# Side-chain swaps in a nanobody against ribosomal protein bL9

The target was large ribosomal subunit protein bL9.

Target sequence: MEVILLEDFEGLGASGEIVRVKPGYARNYLFPRGIALRSSKKNRAVAEERKRNKELKSKRLNKANESLANKINKIELTFEAQVGDEEKMFGAITSKDIHSALEEKGIALDKNSILLDESIKALGIYHIPIKLDSELKAELKIYVIKT

Starting nanobody, numbered sequentially like the target: QVQLVESGGGLVQAGGSLRLSCAASGRTSSIYAIGWFRQAPGKEREIVGAINWDDGSTYYADSVRGRVTISRDYAQNTVYLQMNSLKPEDTAVYYCAAMRRGINRKPANEKLYAYWGQGTQVTVSS

Computed backbone of the complex, before any changes:
């Protein structure tokens, strides 16, 4: 029996998908709970419209994220650091610092997008992953130089 | 806005000790570092030392190294400057100042400090 999902359902599929299930499962579980509709000509037309709209939203989001990734891949941040006693940096560079520097460049990110395992405590060149989507990361190049 | 108020200045004998306090209020989450500066009569203002707001790392000027300690009380948003073995040359108005977060982070560059206290006088007699 073909049914149209009205919501994401683990093990069956995503909202708007047409999936094949046992008739008893559809009648006794999916339809009463509003999880799916019977696959009819009318309901398929609704599902196709919903699928088309979902695909259009996904394409717009992917395009925006790809554009943002391209911007981030071209950005180079330079932090000037004071080296104190025993060659220790005065203050580490944290994700908060990177976030602020990106905002000054016109790049607005969610704070969790910056994948920095440990704060930067030494001079050098760093490549920091920026998560834009579950499957899309950009790479931010950071120079930390002595003043 | 960040407001800074120094306290603890006064007259002290050479060889003595003094602890200055800098109480910070306002938008203290924007602070990257607190620096202590001093200005003796007829001289340019100079760095004494600084403390990073987040990790407590410190920087000290060579002229005071080994004689001062900067610390922070996180609960009270207060930074301390402990000065020991004071000399008449340490006589000055002492200022605390706050540096905002940014890519320029040199603790001795007073142009990077956006907020300044009014200062407290320290006088060391011979």
């Amino acid at each position: 029996m073909e049914v149209i999902l009205l919501e994401d359902f683990e093990g069956l599929g995503a909202s708007g998908e047409i999936v094949r299930v046992k008739p008893g499962y559809a009648r006794n579980y999916l339809f009463p709970r509003g999880i799916a509709l019977r696959s009819s000509k009318k309901n398929r037309a609704v599902a196709e419209e919903r699928k088309r709209n979902k695909e259009l939203k996904s394409k717009r989001l992917n395009k925006a994220n790809e554009s943002l990734a391209n911007k981030i891949n071209k950005i180079e941040l330079t932090f000037e650091a004071q080296v104190g006693d025993e060659e220790k940096m005065f203050g580490a560079i944290t994700s908060k610092d990177i976030h602020s520097a990106l905002e000054e460049k016109g790049i607005a990110l969610d704070k969790n997008s910056i994948l920095l395992d440990e704060s930067i405590k030494a001079l050098g060149i760093y490549h920091i992953p920026i998560k834009l989507d579950s499957e899309l990361k950009a790479e931010l190049k950071i120079y930390v130089i002595k003043t | 806005q960040v407001q800074l108020v120094e306290s603890g200045g006064g007259l002290v004998q050479a060889g003595g000790s003094l602890r200055l306090s800098c109480a910070a209020s306002g938008r203290t989450s924007s602070i990257y570092a607190i620096g202590w500066f001093r200005q003796a009569p007829g001289k340019e203002r100079e760095i004494v030392g600084a403390i990073n707001w987040d990790d407590g790392s410190t920087y000290y000027a060579d002229s005071v190294r080994g004689r001062v300690t900067i610390s922070r009380d996180y609960a009270q948003n207060t930074v301390y400057l402990q000065m020991n073995s004071l000399k008449p040359e340490d006589t000055a108005v002492y200022y605390c100042a706050a540096m905002r977060r940014g890519i320029n982070r040199k603790p001795a560059n007073e142009k990077l400090y956006a907020y300044w206290g009014q200062g407290t006088q320290v006088t060391v007699s011979s």

All structures and binding changes came from a computational assessment of predicted interfaces, and none was measured.

## CDR2 and the charged residues of CDR3

The starting nanobody served as the first template. Y59K replaced a CDR2 tyrosine that lay against target Q82 and F90. With this swap, binding was predicted to be essentially untouched, and the template stayed. K59 still reached F90 but not Q82, suggesting that the tyrosine's contact with Q82 contributed little.

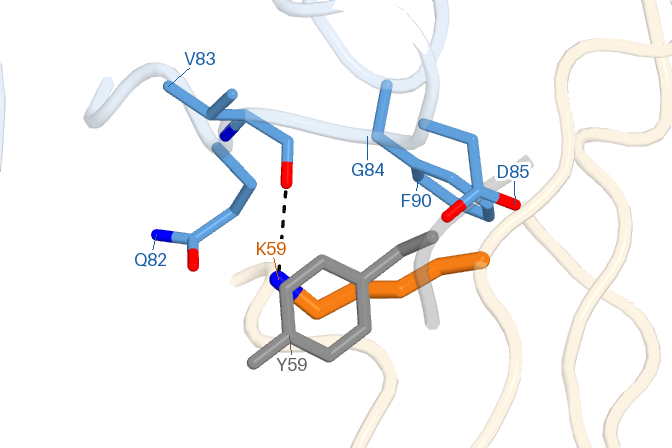
Y59K beside target Q82, D85 and F90, with the old side chain gray, the new one orange and target residues blue. Dashes in these pictures mark polar contacts in a single prediction; only those that persist from model to model count as bonds in the text.

R101A+R105F replaced two CDR3 arginines that formed salt bridges with target D97; R101 also rested against the like-charged target K96. Given these swaps, the nanobody was expected to bind worse, and neither was kept. The complex could not be modelled reliably. Losing both positive partners of D97 was a plausible cause, although the swaps' effects could not be separated.

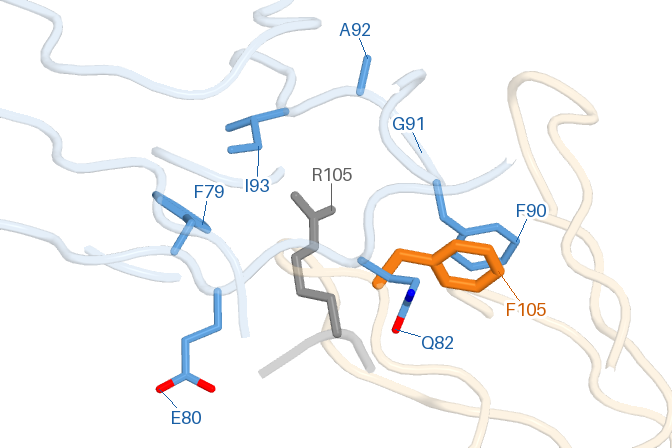
R105F, overlaid on the template's pose, near target F79, E80, F90 and A92.

A50V+I51W enlarged two CDR2 residues: A50, which sat against target F90, and I51, which only grazed it. The predicted affinity roughly equalled that of the template, which was retained. V50 held the F90 contact and W51 remained peripheral. Binder S57 gained contact with F90 but lost its hydrogen bond to the target G91 backbone, while binder A33 parted from F90 and Y59 from target Q82. The site apparently absorbed the extra bulk by rearranging.

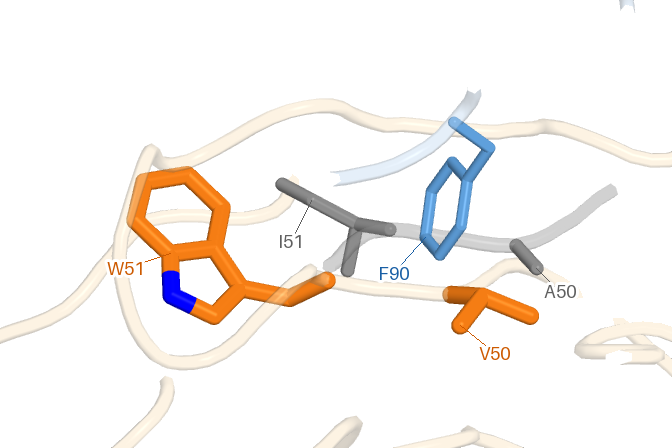
A50V+I51W beside target F90.

I103R+K106R altered CDR3, where I103 lay on target F79 and shared a backbone hydrogen bond with target E80, and K106 skimmed target Q82 and T147. When the pair was applied, computed binding stayed about flat, and the template was unchanged. R103 touched target F79 and A101 and formed a salt bridge with target E104, while R106 settled against T147. These gains may have offset the E80 backbone bond, which was lost.

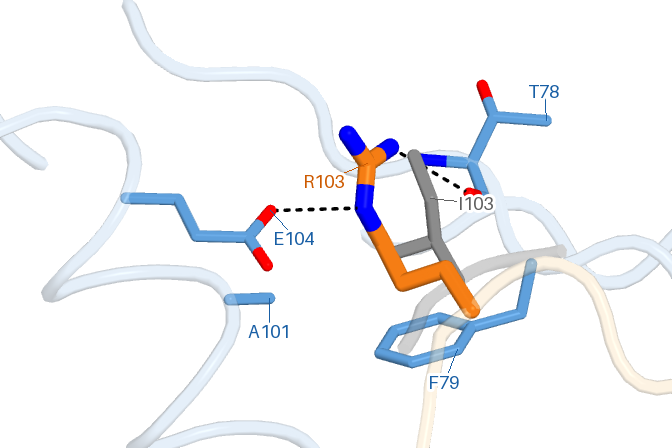
I103R among target T78, F79, A101 and E104.

I51L changed the branching of a CDR2 side chain at the fringe of target F90. Predicted affinity was neither appreciably gained nor lost, and the swap was set aside. L51 was equally marginal, although binder R105 now also packed against target D97. Together with the earlier tryptophan, this suggested that position 51 had little part in recognition.

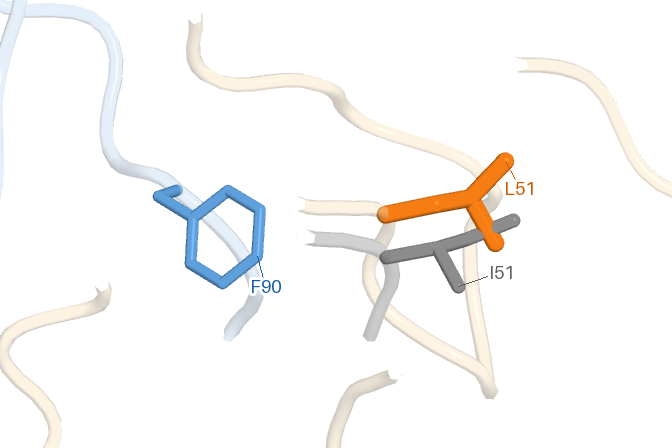
I51L near target F90.

## The target strand from F79 toward Q82

P107V replaced a CDR3 proline that rested on target Q82 and F90. Adding it was predicted to make binding far tighter, and this design became the template. V107 preserved both contacts and made a hydrogen bond from its backbone to Q82, while binder R105 gained a backbone-to-backbone bond with target E80. Proline lacks an amide hydrogen and restricts the chain, so valine probably let the loop pair better with the target while still supplying nonpolar bulk.

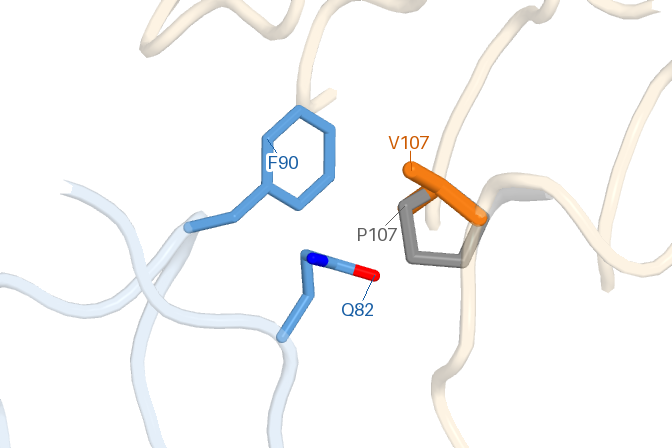
P107V beside target Q82 and F90.

A50N+I103G made a small residue facing target F90 polar and removed the side chain that covered target F79. With these swaps, modelled binding was severely compromised, and both were dropped. G103 kept the backbone bond to target E80 but left F79. N50 touched F90, yet binder Y32, A33 and N52 no longer packed there. Poorer burial of both phenylalanines likely outweighed a new hydrogen bond from binder N104 to E80.

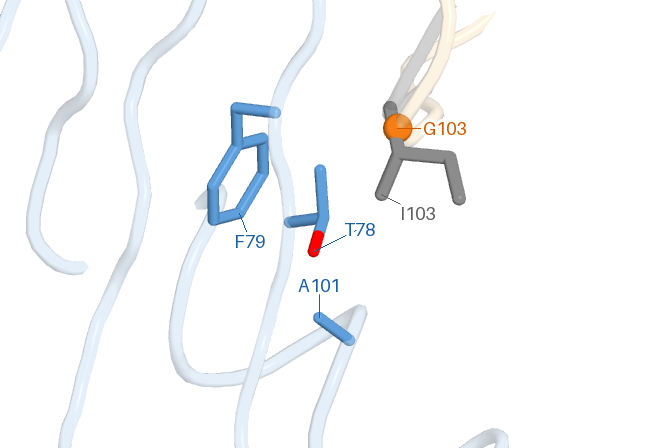
I103G near target T78, F79 and A101.

Y59D+I103W exchanged the tyrosine on target Q82 and F90 and the isoleucine on target F79 and E80. Given this pair, the nanobody was expected to bind worse, so the template stood. W103 retained the old contacts, spread onto target L77, A101 and K105, and hydrogen-bonded to target E104. Binder N104 added bonds to target E80 and T147, whereas D59 touched only F90. A carboxylate beside that ring and near target D85 may have been costly, but a penalty from the tryptophan could not be excluded.

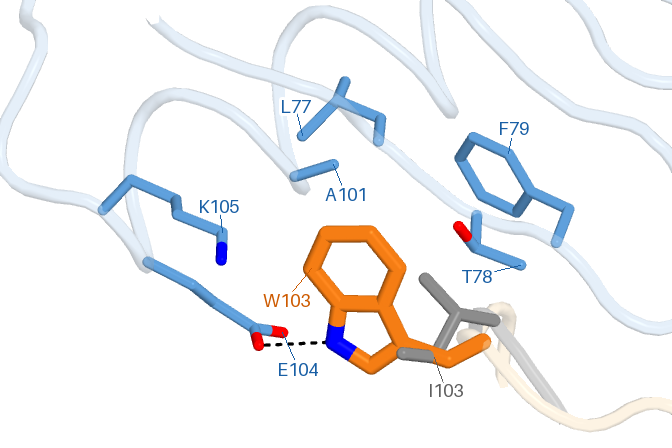
I103W among target L77, F79, A101, E104 and K105.

I103R+V107P changed two residues whose backbones bonded to the target: I103 at target F79 and E80, and V107 at target Q82 and F90. The predicted affinity trailed far behind the template's, and the design was discarded. R103 again traded the E80 bond for a salt bridge with target E104, and P107 lost the Q82 hydrogen bond. Packing of binder Y32 on F90 and K106 on target T147 also disappeared. Since R103 had been tolerated in an earlier pair, the return of proline was the likelier cause.

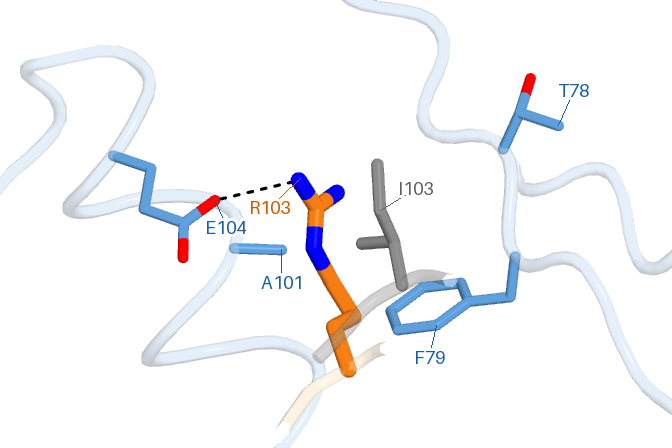
I103R beside target T78, F79, A101 and E104.

## The pocket around target F90

Y59F removed the hydroxyl from the ring that contacted target Q82 and F90. When it was applied, computed binding stayed about level, and the template kept its tyrosine. F59 made the same contacts, so the hydroxyl appeared dispensable.

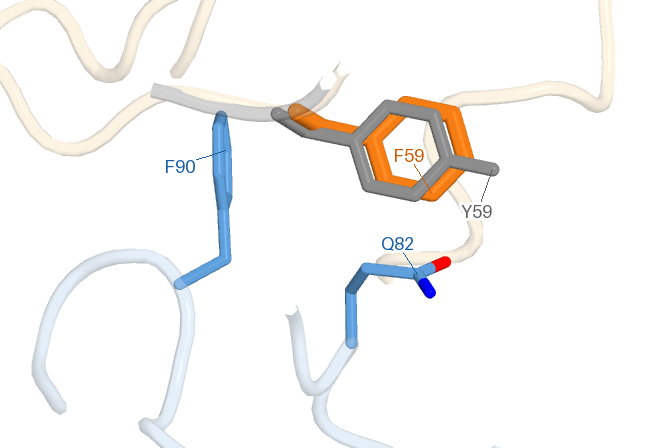
Y59F beside target Q82 and F90.

A33L+A50T enlarged the CDR1 and CDR2 alanines that bordered target F90. As a result, much predicted affinity was lost, and the pair was rejected. No dependable arrangement of the complex emerged. Crowding around F90 was a reasonable explanation, and because position 50 had accepted the similarly sized valine, the bulk of L33 or the polarity of T50 may have mattered most.

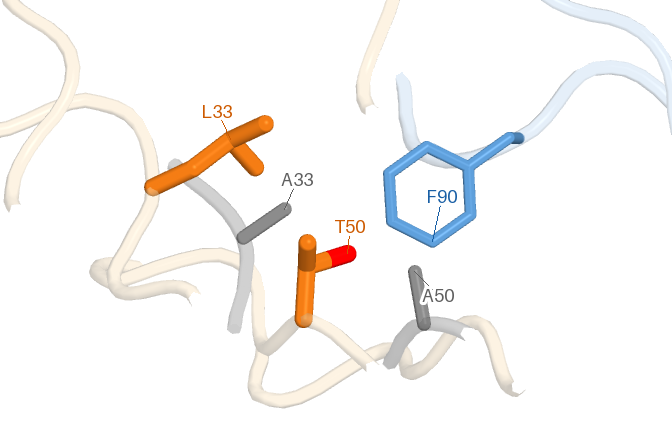
A33L+A50T around target F90.

A33S+N52I replaced the alanine against target F90 and the CDR2 asparagine against target F90 and G91. Adding these swaps was predicted to make binding far weaker, and neither was carried forward. The binder's placement was too uncertain to assign contacts. A hydroxyl beside the ring or a branched side chain near G91 could have disturbed a close fit, but neither swap was tested alone.

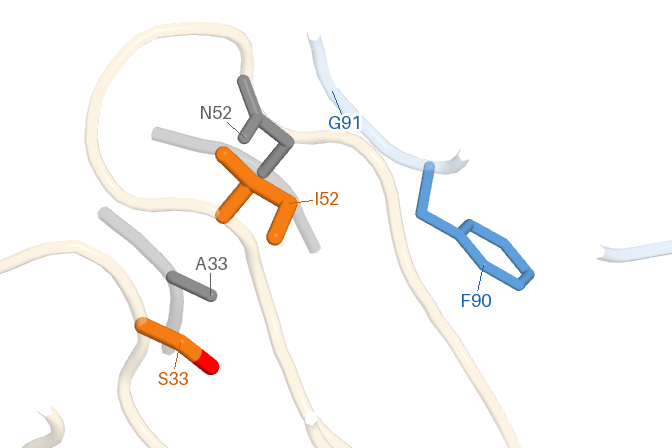
A33S+N52I near target F90 and G91.

## The target helix at K96 and D97 and the preceding loop

Y32F+R101I altered CDR1 and CDR3. Y32 lay on target F90 and hydrogen-bonded to its backbone, while R101 paired with target D97 but pressed against the positive target K96. With these swaps, modelled binding was greatly improved, and the design became the template. F32 stayed on F90 without the hydrogen bond, and I101 packed against target K96 and S100. Relief of charge repulsion and a lower cost of burying polar groups were both plausible, and neither swap could be credited alone.

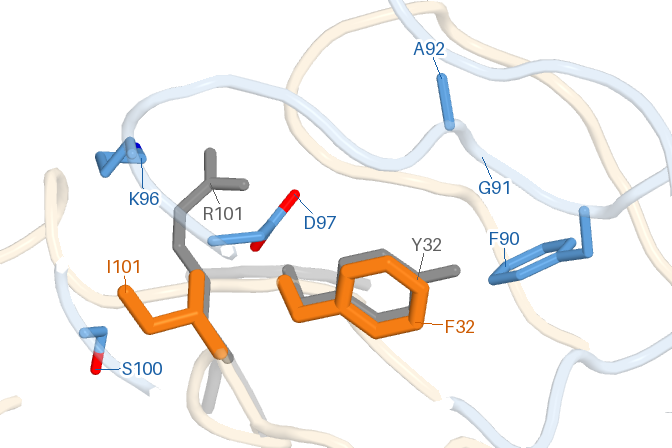
Y32F+R101I with target F90, K96, D97 and S100.

N52F+R105H replaced the asparagine at target F90 and G91 together with a well-connected arginine. R105 touched target F79, hydrogen-bonded to the backbones of target E80 and A92, and formed a salt bridge with target D97. Given this pair, the nanobody was expected to bind far worse, and the template was retained. No trustworthy bound structure was obtained. Histidine, shorter and mostly neutral, probably could not reproduce the arginine's network, and F52 may have crowded F90.

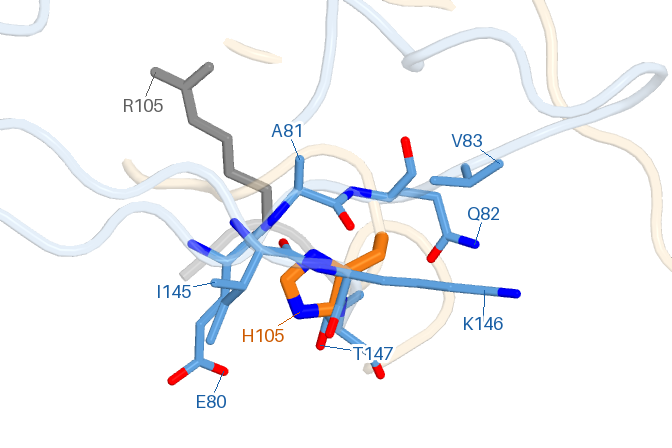
R105H, overlaid on the template's pose, near target E80, A81, Q82 and T147.

## The interface rim and the CDR3 contacts

K106N+K111R changed a lysine resting on target T147 and another with no persistent target contact. The predicted affinity about matched the template's, and the swaps were not adopted. N106 still met T147 and R111 remained unengaged, suggesting that the T147 contact did not require a positive charge.

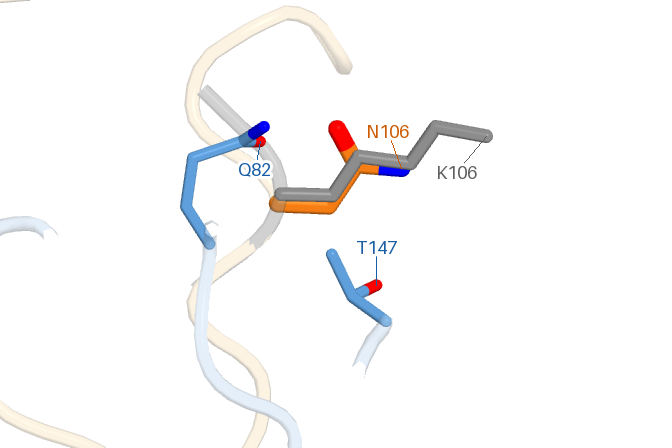
K106N beside target Q82 and T147.

I31L+I103L reshaped two isoleucines. I31 in CDR1 had no lasting contact with the target, whereas I103 covered target F79 and bonded to the backbone of target E80. When the pair was applied, computed binding went up, and this design became the template. L31 stayed unengaged and L103 kept the same partners, so the contacts did not explain the gain. Leucine may have fitted F79 better, but an indirect effect of L31 was also possible.

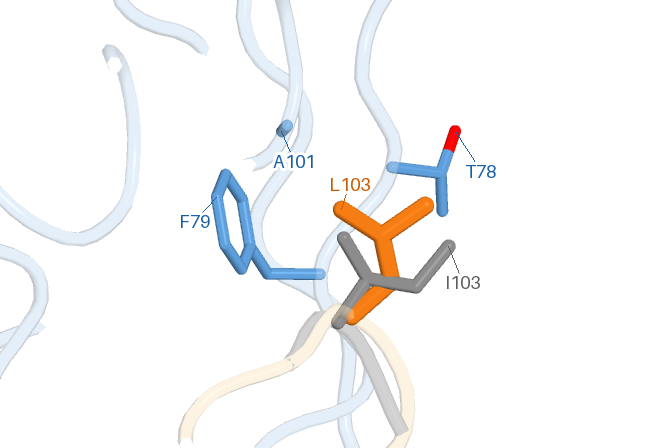
I103L near target T78, F79 and A101.

T58M lengthened a CDR2 residue that only brushed target F90. Little predicted affinity was gained or lost as a result, and the template kept T58. M58 remained at the margin, which probably accounted for its neutrality, although neighbouring binder S57 came to rest on F90.

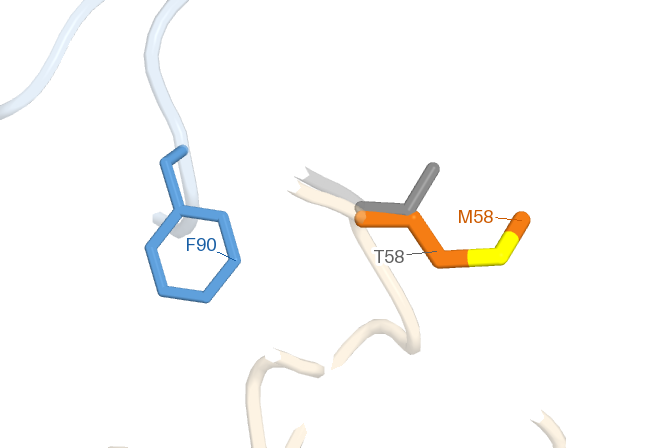
T58M near target F90.

V107A trimmed the valine that lay on target Q82 and F90 and bonded to Q82 through its backbone. Adding this swap was predicted to make binding far weaker, so valine stayed. A107 preserved the hydrogen bond and the F90 contact but no longer packed against Q82. A free backbone amide therefore seemed insufficient: proline had offered the packing, alanine the hydrogen bond, and valine both.

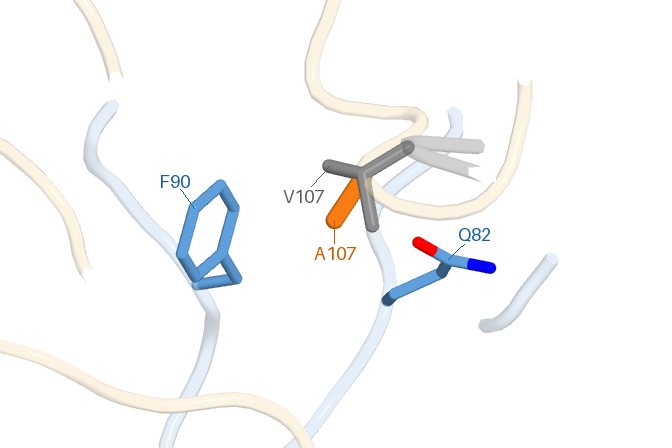
V107A beside target Q82 and F90.

## The interface as a whole

The best design carried I31L+Y32F+R101I+I103L+P107V. It was predicted to bind far better than the starting nanobody, and its interface was modelled with confidence.

Final sequence: QVQLVESGGGLVQAGGSLRLSCAASGRTSSLFAIGWFRQAPGKEREIVGAINWDDGSTYYADSVRGRVTISRDYAQNTVYLQMNSLKPEDTAVYYCAAMRIGLNRKVANEKLYAYWGQGTQVTVSS

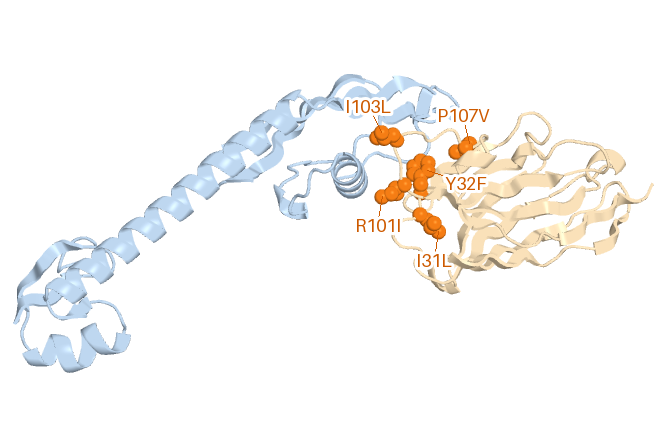
The final complex, with the target pale blue, the binder pale orange and side chains that differ from the start as orange spheres.

The predictions favored a binder that enclosed target F90 and ran its CDR3 backbone along target E80 and Q82. Binder F32, A33, A50, N52, Y59 and V107 surrounded F90. The clearest preference was at position 107, for a residue with both a backbone amide hydrogen and enough nonpolar bulk to reach Q82. Position 103 was best served by an aliphatic side chain on target F79, and position 105 by an arginine reaching target A92 and D97. An uncharged isoleucine at 101, beside target K96, was favored in combination with phenylalanine at 32. Salt bridges from binder D54 to target K96 and from binder R65 to target D85 were also present but untested.

Binder positions 51, 58, 106 and 111 tolerated the swaps tried, and position 59 accepted phenylalanine or lysine. The predictions argued against proline or alanine at 107. On the less direct evidence of paired swaps, they also disfavored larger or polar residues at 33, polar ones at 50, bulky hydrophobic ones at 52, aspartate at 59, glycine at 103 and any loss of R105. Extending position 103 toward target E104 added contacts, but no design that did so was predicted to bind better.